A nanobody against a DUF86 domain-containing protein

We start with a nanobody modelled against a DUF86 domain-containing protein from Acetobacteraceae. Everything said here about structure and binding comes from computer prediction, not from experiment.

The target sequence: MTRAPRDDVALLRDILKSAEAALRFAEGLDERAFLASELHQQAIIRAIGIVGEAAWRMTPGFKAAHADVPWQAMAGMRHRIVHDYADVDLDLVWRVVVHELPPLVSRLRPLVPRDESA

The starting nanobody: QVQLVESGGGLVQAGGSLRLSCAASGSSLSFYLTGWYRQAPGKQRDFLAVIISEGDTSYADSVKGRFTISRDNAKNTAYLQMNSLKVEDTAVYYCAATFIRDGSGDYWGQGTQVTVSS

Modelled complex:
Amino acid sequence: MTRAPRDDVALLRDILKSAEAALRFAEGLDERAFLASELHQQAIIRAIGIVGEAAWRMTPGFKAAHADVPWQAMAGMRHRIVHDYADVDLDLVWRVVVHELPPLVSRLRPLVPRDESA
Amino acid sequence: QVQLVESGGGLVQAGGSLRLSCAASGSSLSFYLTGWYRQAPGKQRDFLAVIISEGDTSYADSVKGRFTISRDNAKNTAYLQMNSLKVEDTAVYYCAATFIRDGSGDYWGQGTQVTVSS
Repeated sequence: MTRAPRDDVALLRDILKSAEAALRFAEGLDERAFLASELHQQAIIRAIGIVGEAAWRMTPGFKAAHADVPWQAMAGMRHRIVHDYADVDLDLVWRVVVHELPPLVSRLRPLVPRDESA
Repeated sequence: QVQLVESGGGLVQAGGSLRLSCAASGSSLSFYLTGWYRQAPGKQRDFLAVIISEGDTSYADSVKGRFTISRDNAKNTAYLQMNSLKVEDTAVYYCAATFIRDGSGDYWGQGTQVTVSS
């Protein structure tokens, strides 16, 4: 058996599902429309939180095997976008979804065997 | 003028179920995001769930596993199935939505009362 440990594969699937959902929530949107829509904001913020938590839980061995992935930056996503408890930096949320998530999805998607995700 | 109309609220005993509906009147535009919020007296409005037209969903932790958001694209209607209701779920429930190719932000309904008795 040549795949990552079961917990790491499940966490990776959670990361991809949530990051891809965030990209779909933002599709066709510009920053002005994002800032005007509490629905888009809530959907995307929650998706980023899931990405961060799942990345934090990945095993050290998996992270070392894929050291080109910015695991620590991903794990810190929730903390980066939230100031002082409930204060959310919406401009940073927008930059994360537009600039950081697309390359992460592209890098991580090949790591999940498609035959096993059926 | 677009109006969102919630229905399905009422009085229910704890442990029971209710299904809320949200439909748009006065608009031929299709929903893009639809979501549900609630507000108990004296509290802030709480996000519950959101669904995009393609079917992706996101839930607040407090309702995950008990509440299910869904939509019927042909009827341009969104639903919130609420199971295992608790007294703490007592609130006015609001539907919110955005429309495809409409950047004017969120539209909100007037709310429907849900009361859960012990």

Numbering runs sequentially along each chain, not by an antibody scheme. The nanobody lies across two helical stretches of the target. On one, target L39 is surrounded by binder L33, Y37, A96 and D106, while target E38 forms a salt bridge with framework R45. On the other, binder I52 rests on target R24 and F25, and binder D56 pairs with that arginine. Each round makes one mutation in the incumbent, the best design so far.

Round 1. We change L to M at position 33, in CDR1, where the leucine lies against target L39 and H40. Predicted binding is weaker, and the incumbent stays. The model cannot place this variant with confidence, so we have no new contacts to read. Methionine is also hydrophobic, but its flexible, unbranched chain may fill the space less snugly.

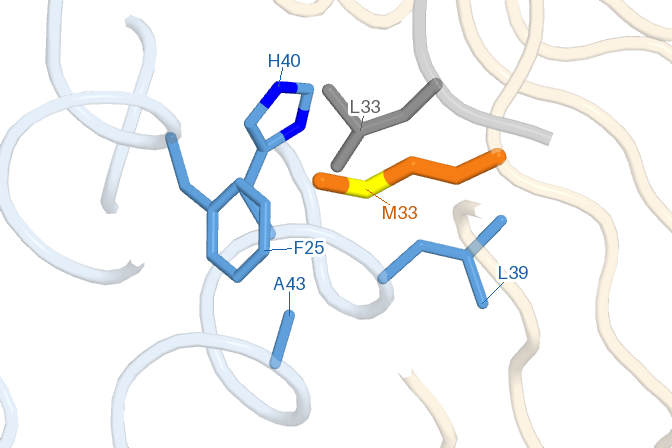
L to M at position 33 beside target F25, L39, H40 and A43, with the old side chain gray, the new one orange and target residues blue. The close-ups each come from a single predicted structure, whose polar contacts are dashed; a bond that most other predictions lack is treated as absent in the text.

Round 2. Now take L to I at position 33, replacing the same contacts with target L39 and H40. The variant comes out behind in the prediction, with no reliable pose. Isoleucine has leucine's volume but branches nearer the backbone, which suggests that shape matters here.

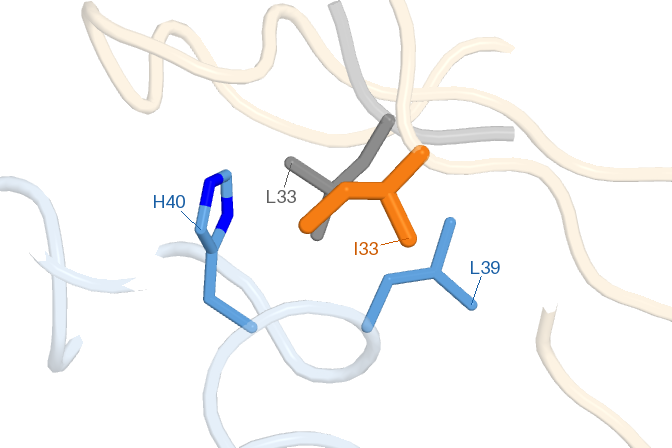
L to I at position 33, with target L39 and H40.

Round 3. In CDR3 we try T to I at position 98, whose threonine sits against target H40. This is expected to be a much weaker binder, and we drop it. Its placement is uncertain, but one reading is that the larger side chain crowds the center of the interface.

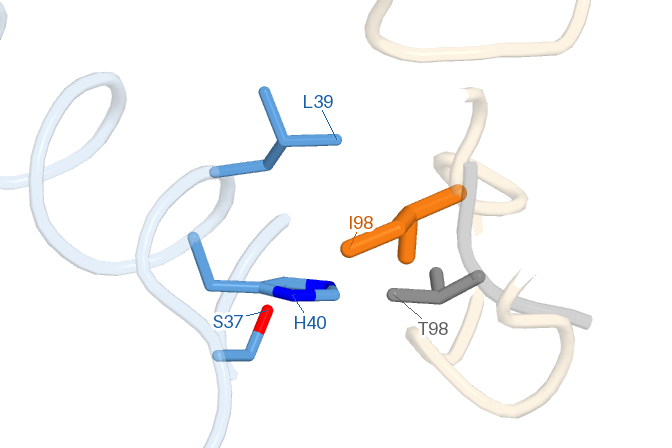
T to I at position 98, near target S37, L39 and H40.

Round 4. Next is L to V at position 33, again replacing the leucine that meets target L39 and H40. The design is far inferior by the score and finds no dependable pose. Valine is both shorter and branched near the backbone, so it may fail to reach the surface that leucine covers. We keep leucine.

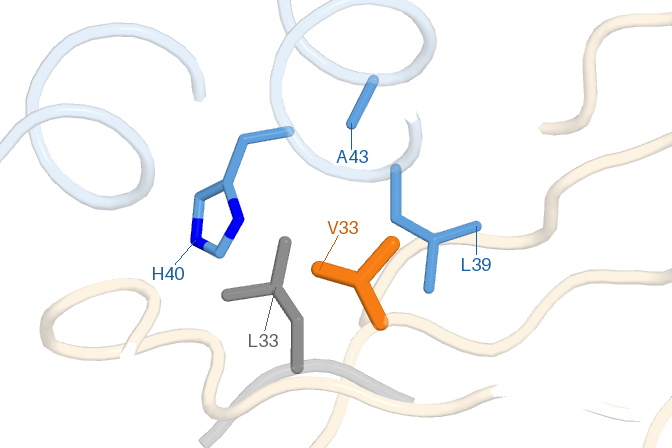
L to V at position 33, alongside target L39, H40 and A43.

Round 5. We make T to A at position 98, removing the threonine that touches target H40. Predicted binding is stronger, and this becomes the incumbent. The alanine packs against target L39 instead. A small, nonpolar side chain plausibly lets that leucine settle in without burying a hydroxyl group.

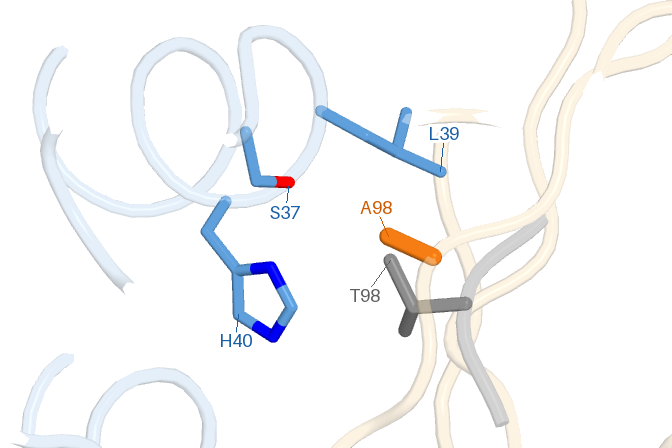
T to A at position 98, with target S37, L39 and H40.

Round 6. Further along CDR3 comes G to Y at position 103, where glycine only grazes target A33 and A36. The prediction is essentially unchanged, so glycine stays. The tyrosine does lie against target A33, A36 and S37, and it hydrogen-bonds to the backbone of A36. Those added contacts bring no evident gain, perhaps because they sit at the rim.

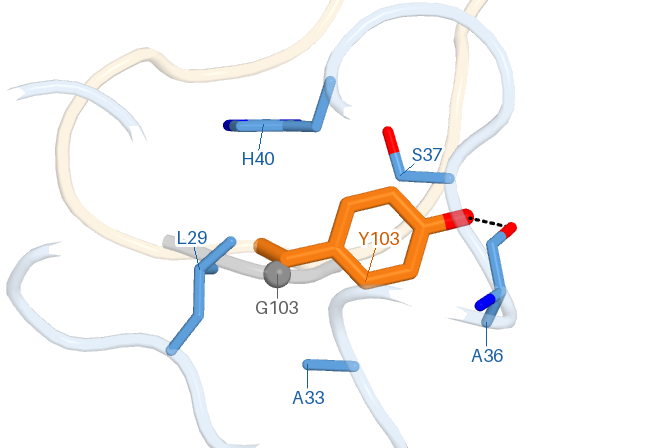
G to Y at position 103 near target A33, A36 and S37, with the old binder laid onto the new pose.

Round 7. In CDR2 we make S to V at position 58. The serine is just within reach of target F25, A43, R46 and A47. The mutation is predicted to boost binding, and we carry it forward with A98. Valine now packs against target F25 and R46. Its methyl groups probably suit the aromatic ring and the arginine's hydrocarbon stem better than a hydroxyl does.

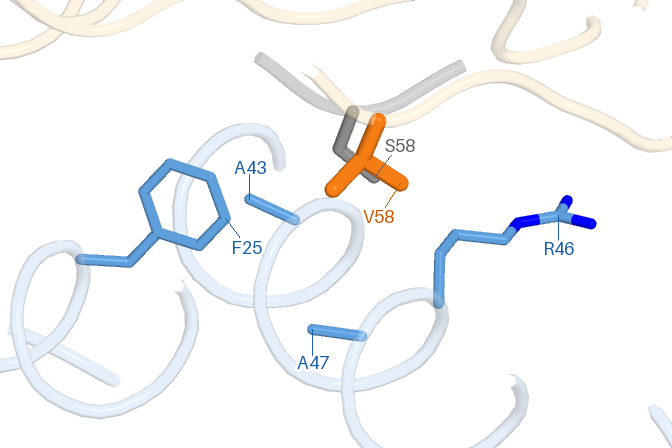
S to V at position 58, among target F25, A43, R46 and A47.

Round 8. Consider D to K at position 106, in CDR3. The aspartate hydrogen-bonds to target S37 and to the backbone of E38 and L39. The lysine variant comes out behind in the prediction and is set aside. It makes a salt bridge with target E38 and touches L39, but the aspartate's hydrogen bonds are gone and the pose shifts. Among other rearrangements, binder F47 leaves target R46 and binder V50 leaves target A43. Aspartate probably caps the exposed backbone NH groups at the start of this helix, a job lysine cannot do.

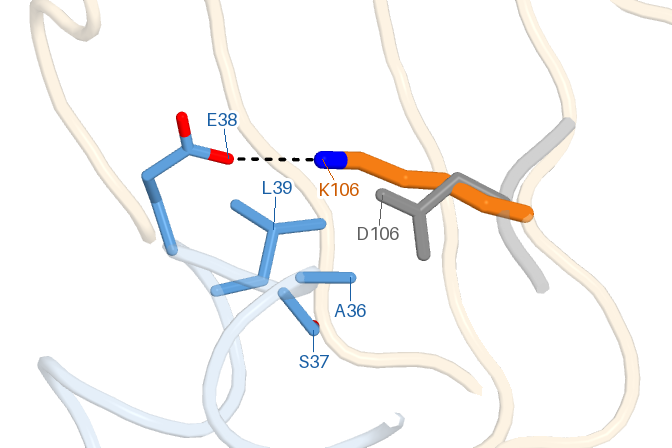
D to K at position 106 near target S37, E38 and L39, with the old binder laid onto the new pose.

Round 9. We try F to W at position 99, a CDR3 residue that hydrogen-bonds to target H40 through its backbone. By the score the two designs are about level, and the incumbent remains. Tryptophan only brushes H40, so the larger ring seems to find nothing to grip.

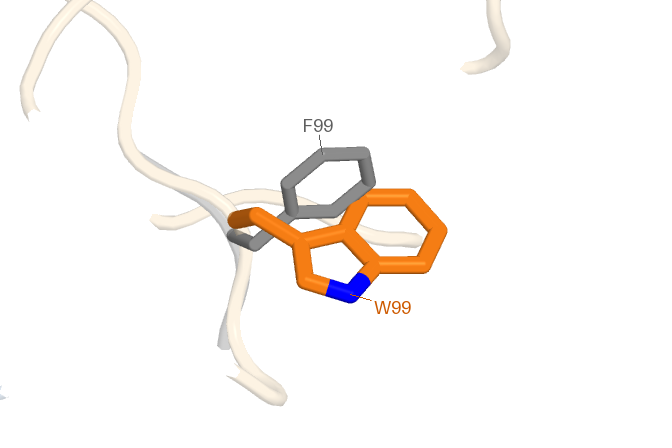
F to W at position 99, with no target residue close enough to be drawn.

Round 10. Then comes F to I at position 99, starting from the same backbone bond to target H40. Predicted binding hardly moves, and phenylalanine stays. Isoleucine also makes only glancing contact with H40, suggesting that an aromatic ring contributes little here.

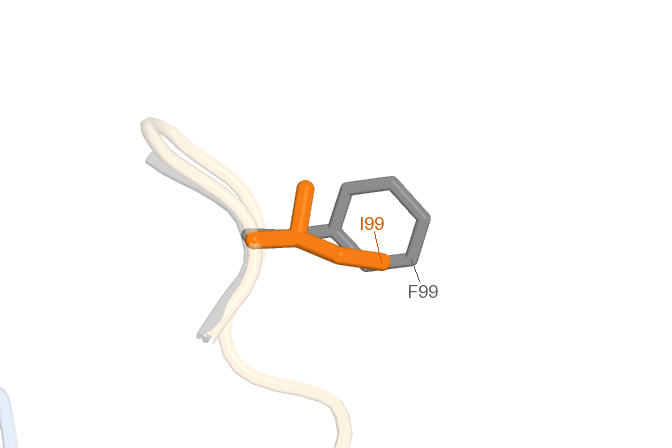
F to I at position 99, where no target residue is near enough to show.

Round 11. In CDR2 we make V to I at position 50, where valine rests on target L39 and A43. This is predicted to diminish binding greatly, so valine is retained. Isoleucine keeps both contacts and adds target Q42. The contacts alone do not explain the loss, though an extra carbon may overfill a tight space.

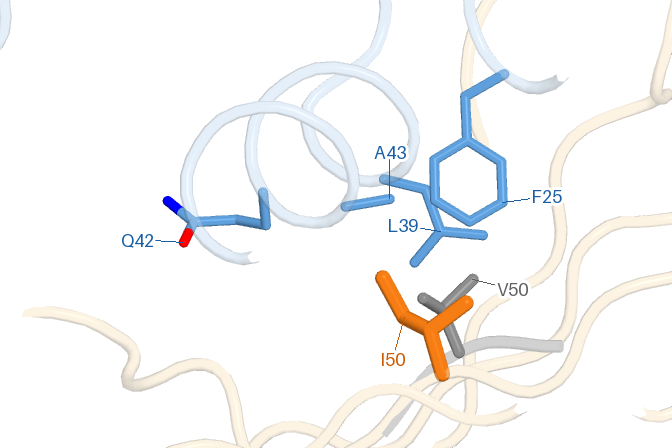
V to I at position 50, with target F25, L39, Q42 and A43.

Round 12. We turn to G to S at position 105, a CDR3 glycine that skims target A36. The prediction is much the same, and the mutation is not kept. Serine skims A36 too, apparently finding no partner for its hydroxyl.

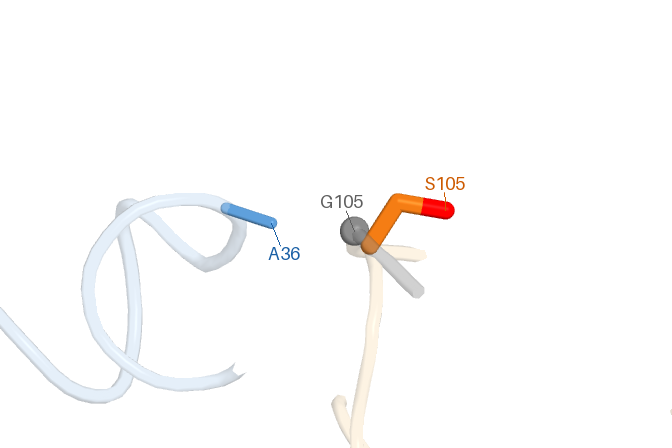
G to S at position 105, next to target A36.

Round 13. Back in CDR2 we make I to N at position 52, replacing a residue that lies on target R24 and F25. The variant is expected to be a stronger binder and takes over as the incumbent. Asparagine keeps the F25 contact and gives up R24, while nearby binder D56 gains contacts with target A21 and F25. The benefit may therefore be indirect, with a less bulky, polar residue letting the loop sit closer.

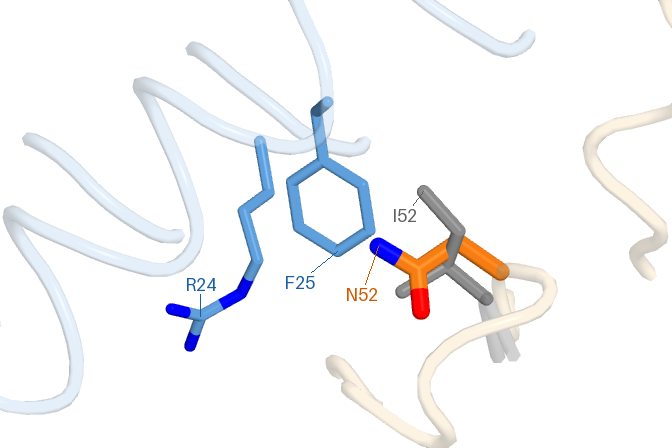
I to N at position 52, beside target R24 and F25.

Round 14. Take D to Y at position 102, in CDR3, where the aspartate has only marginal contact with target A33. Predicted binding is far weaker, and we discard the variant. The model offers no trustworthy pose, and so slight a contact does not account for the drop. The aspartate might help shape the loop.

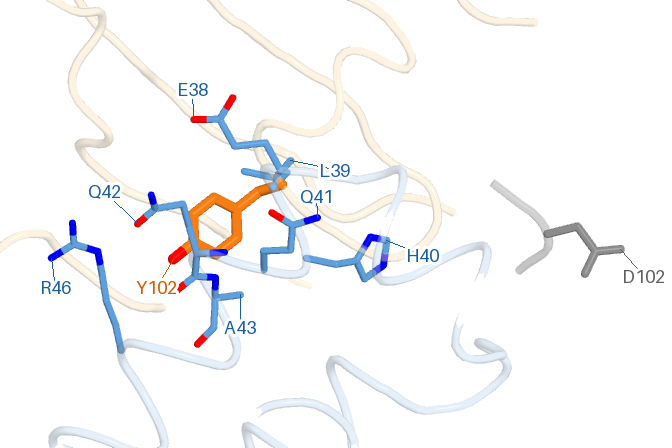
D to Y at position 102, with the variant laid onto the earlier design's pose and target E38 through A43 and R46 drawn.

Round 15. We try A to S at position 98, where alanine packs against target L39. The variant comes out far behind in the prediction, with its position on the target unresolved, so alanine stays. Serine is smaller than threonine, so size cannot be the whole story. A hydroxyl seems unwelcome beside that leucine, just as bulk did with isoleucine.

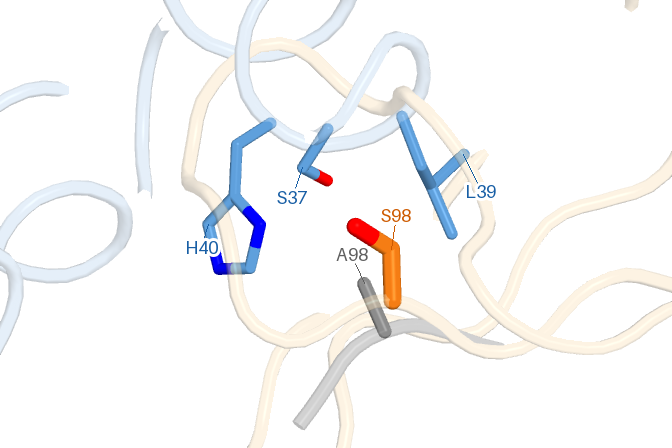
A to S at position 98 near target S37, L39 and H40, with the variant laid onto the earlier design's pose.

Round 16. We revisit F to I at position 99, now in an incumbent carrying N52, where the phenylalanine lightly touches target L29 and H40. The score shows no real difference, and the incumbent stands. Isoleucine just grazes H40, again suggesting that this side chain does little at the interface.

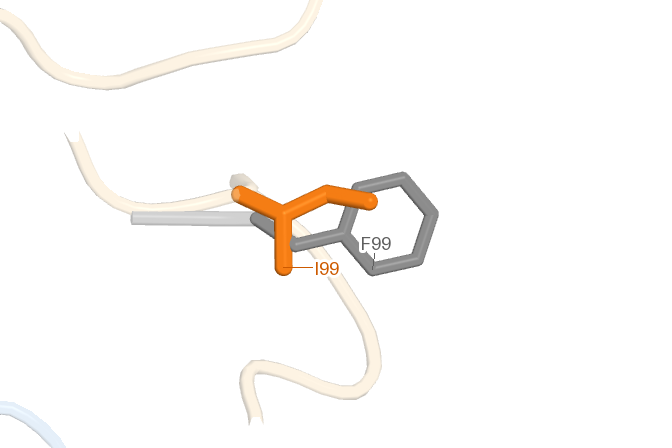
F to I at position 99, with no target residue within drawing range.

The best design overall is the one from round 13, carrying N52, V58 and A98. Its modelled interface is confident, and it is expected to be a much stronger binder than the starting nanobody.

The final sequence: QVQLVESGGGLVQAGGSLRLSCAASGSSLSFYLTGWYRQAPGKQRDFLAVINSEGDTVYADSVKGRFTISRDNAKNTAYLQMNSLKVEDTAVYYCAAAFIRDGSGDYWGQGTQVTVSS

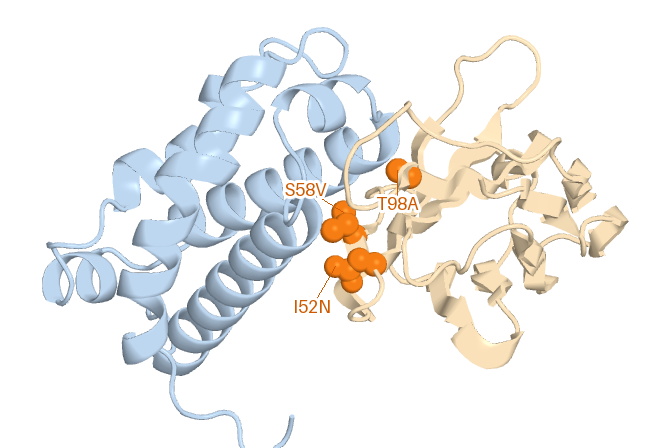
The whole final complex, with the target pale blue, the binder pale orange and the side chains that differ from the start as orange spheres.

So what does this target want? The predictions favor a closely fitted, nonpolar pocket around target L39, lined by binder L33, Y37, F47, V50 and A98. They prefer leucine at 33 to methionine, isoleucine or valine, valine at 50 to isoleucine, and alanine at 98 to anything tried that is larger or more polar.

Around target F25, they favor a compact hydrophobic residue at binder position 58 and asparagine over isoleucine at 52. At the start of the E38 helix, they favor the hydrogen bonds of binder D106 over a lysine's salt bridge. Two other salt bridges persist in the model, binder R45 with target E38 and binder D56 with target R24, though neither binder residue was varied. Binder E54 sits close to the like charge of target E27 and is also untested.

The mutations tried at binder positions 99, 103 and 105 make little predicted difference, while tyrosine at 102 is one to avoid. Above all, the predictions warn against crowding the pocket around target L39 or assuming that more contacts mean a better design.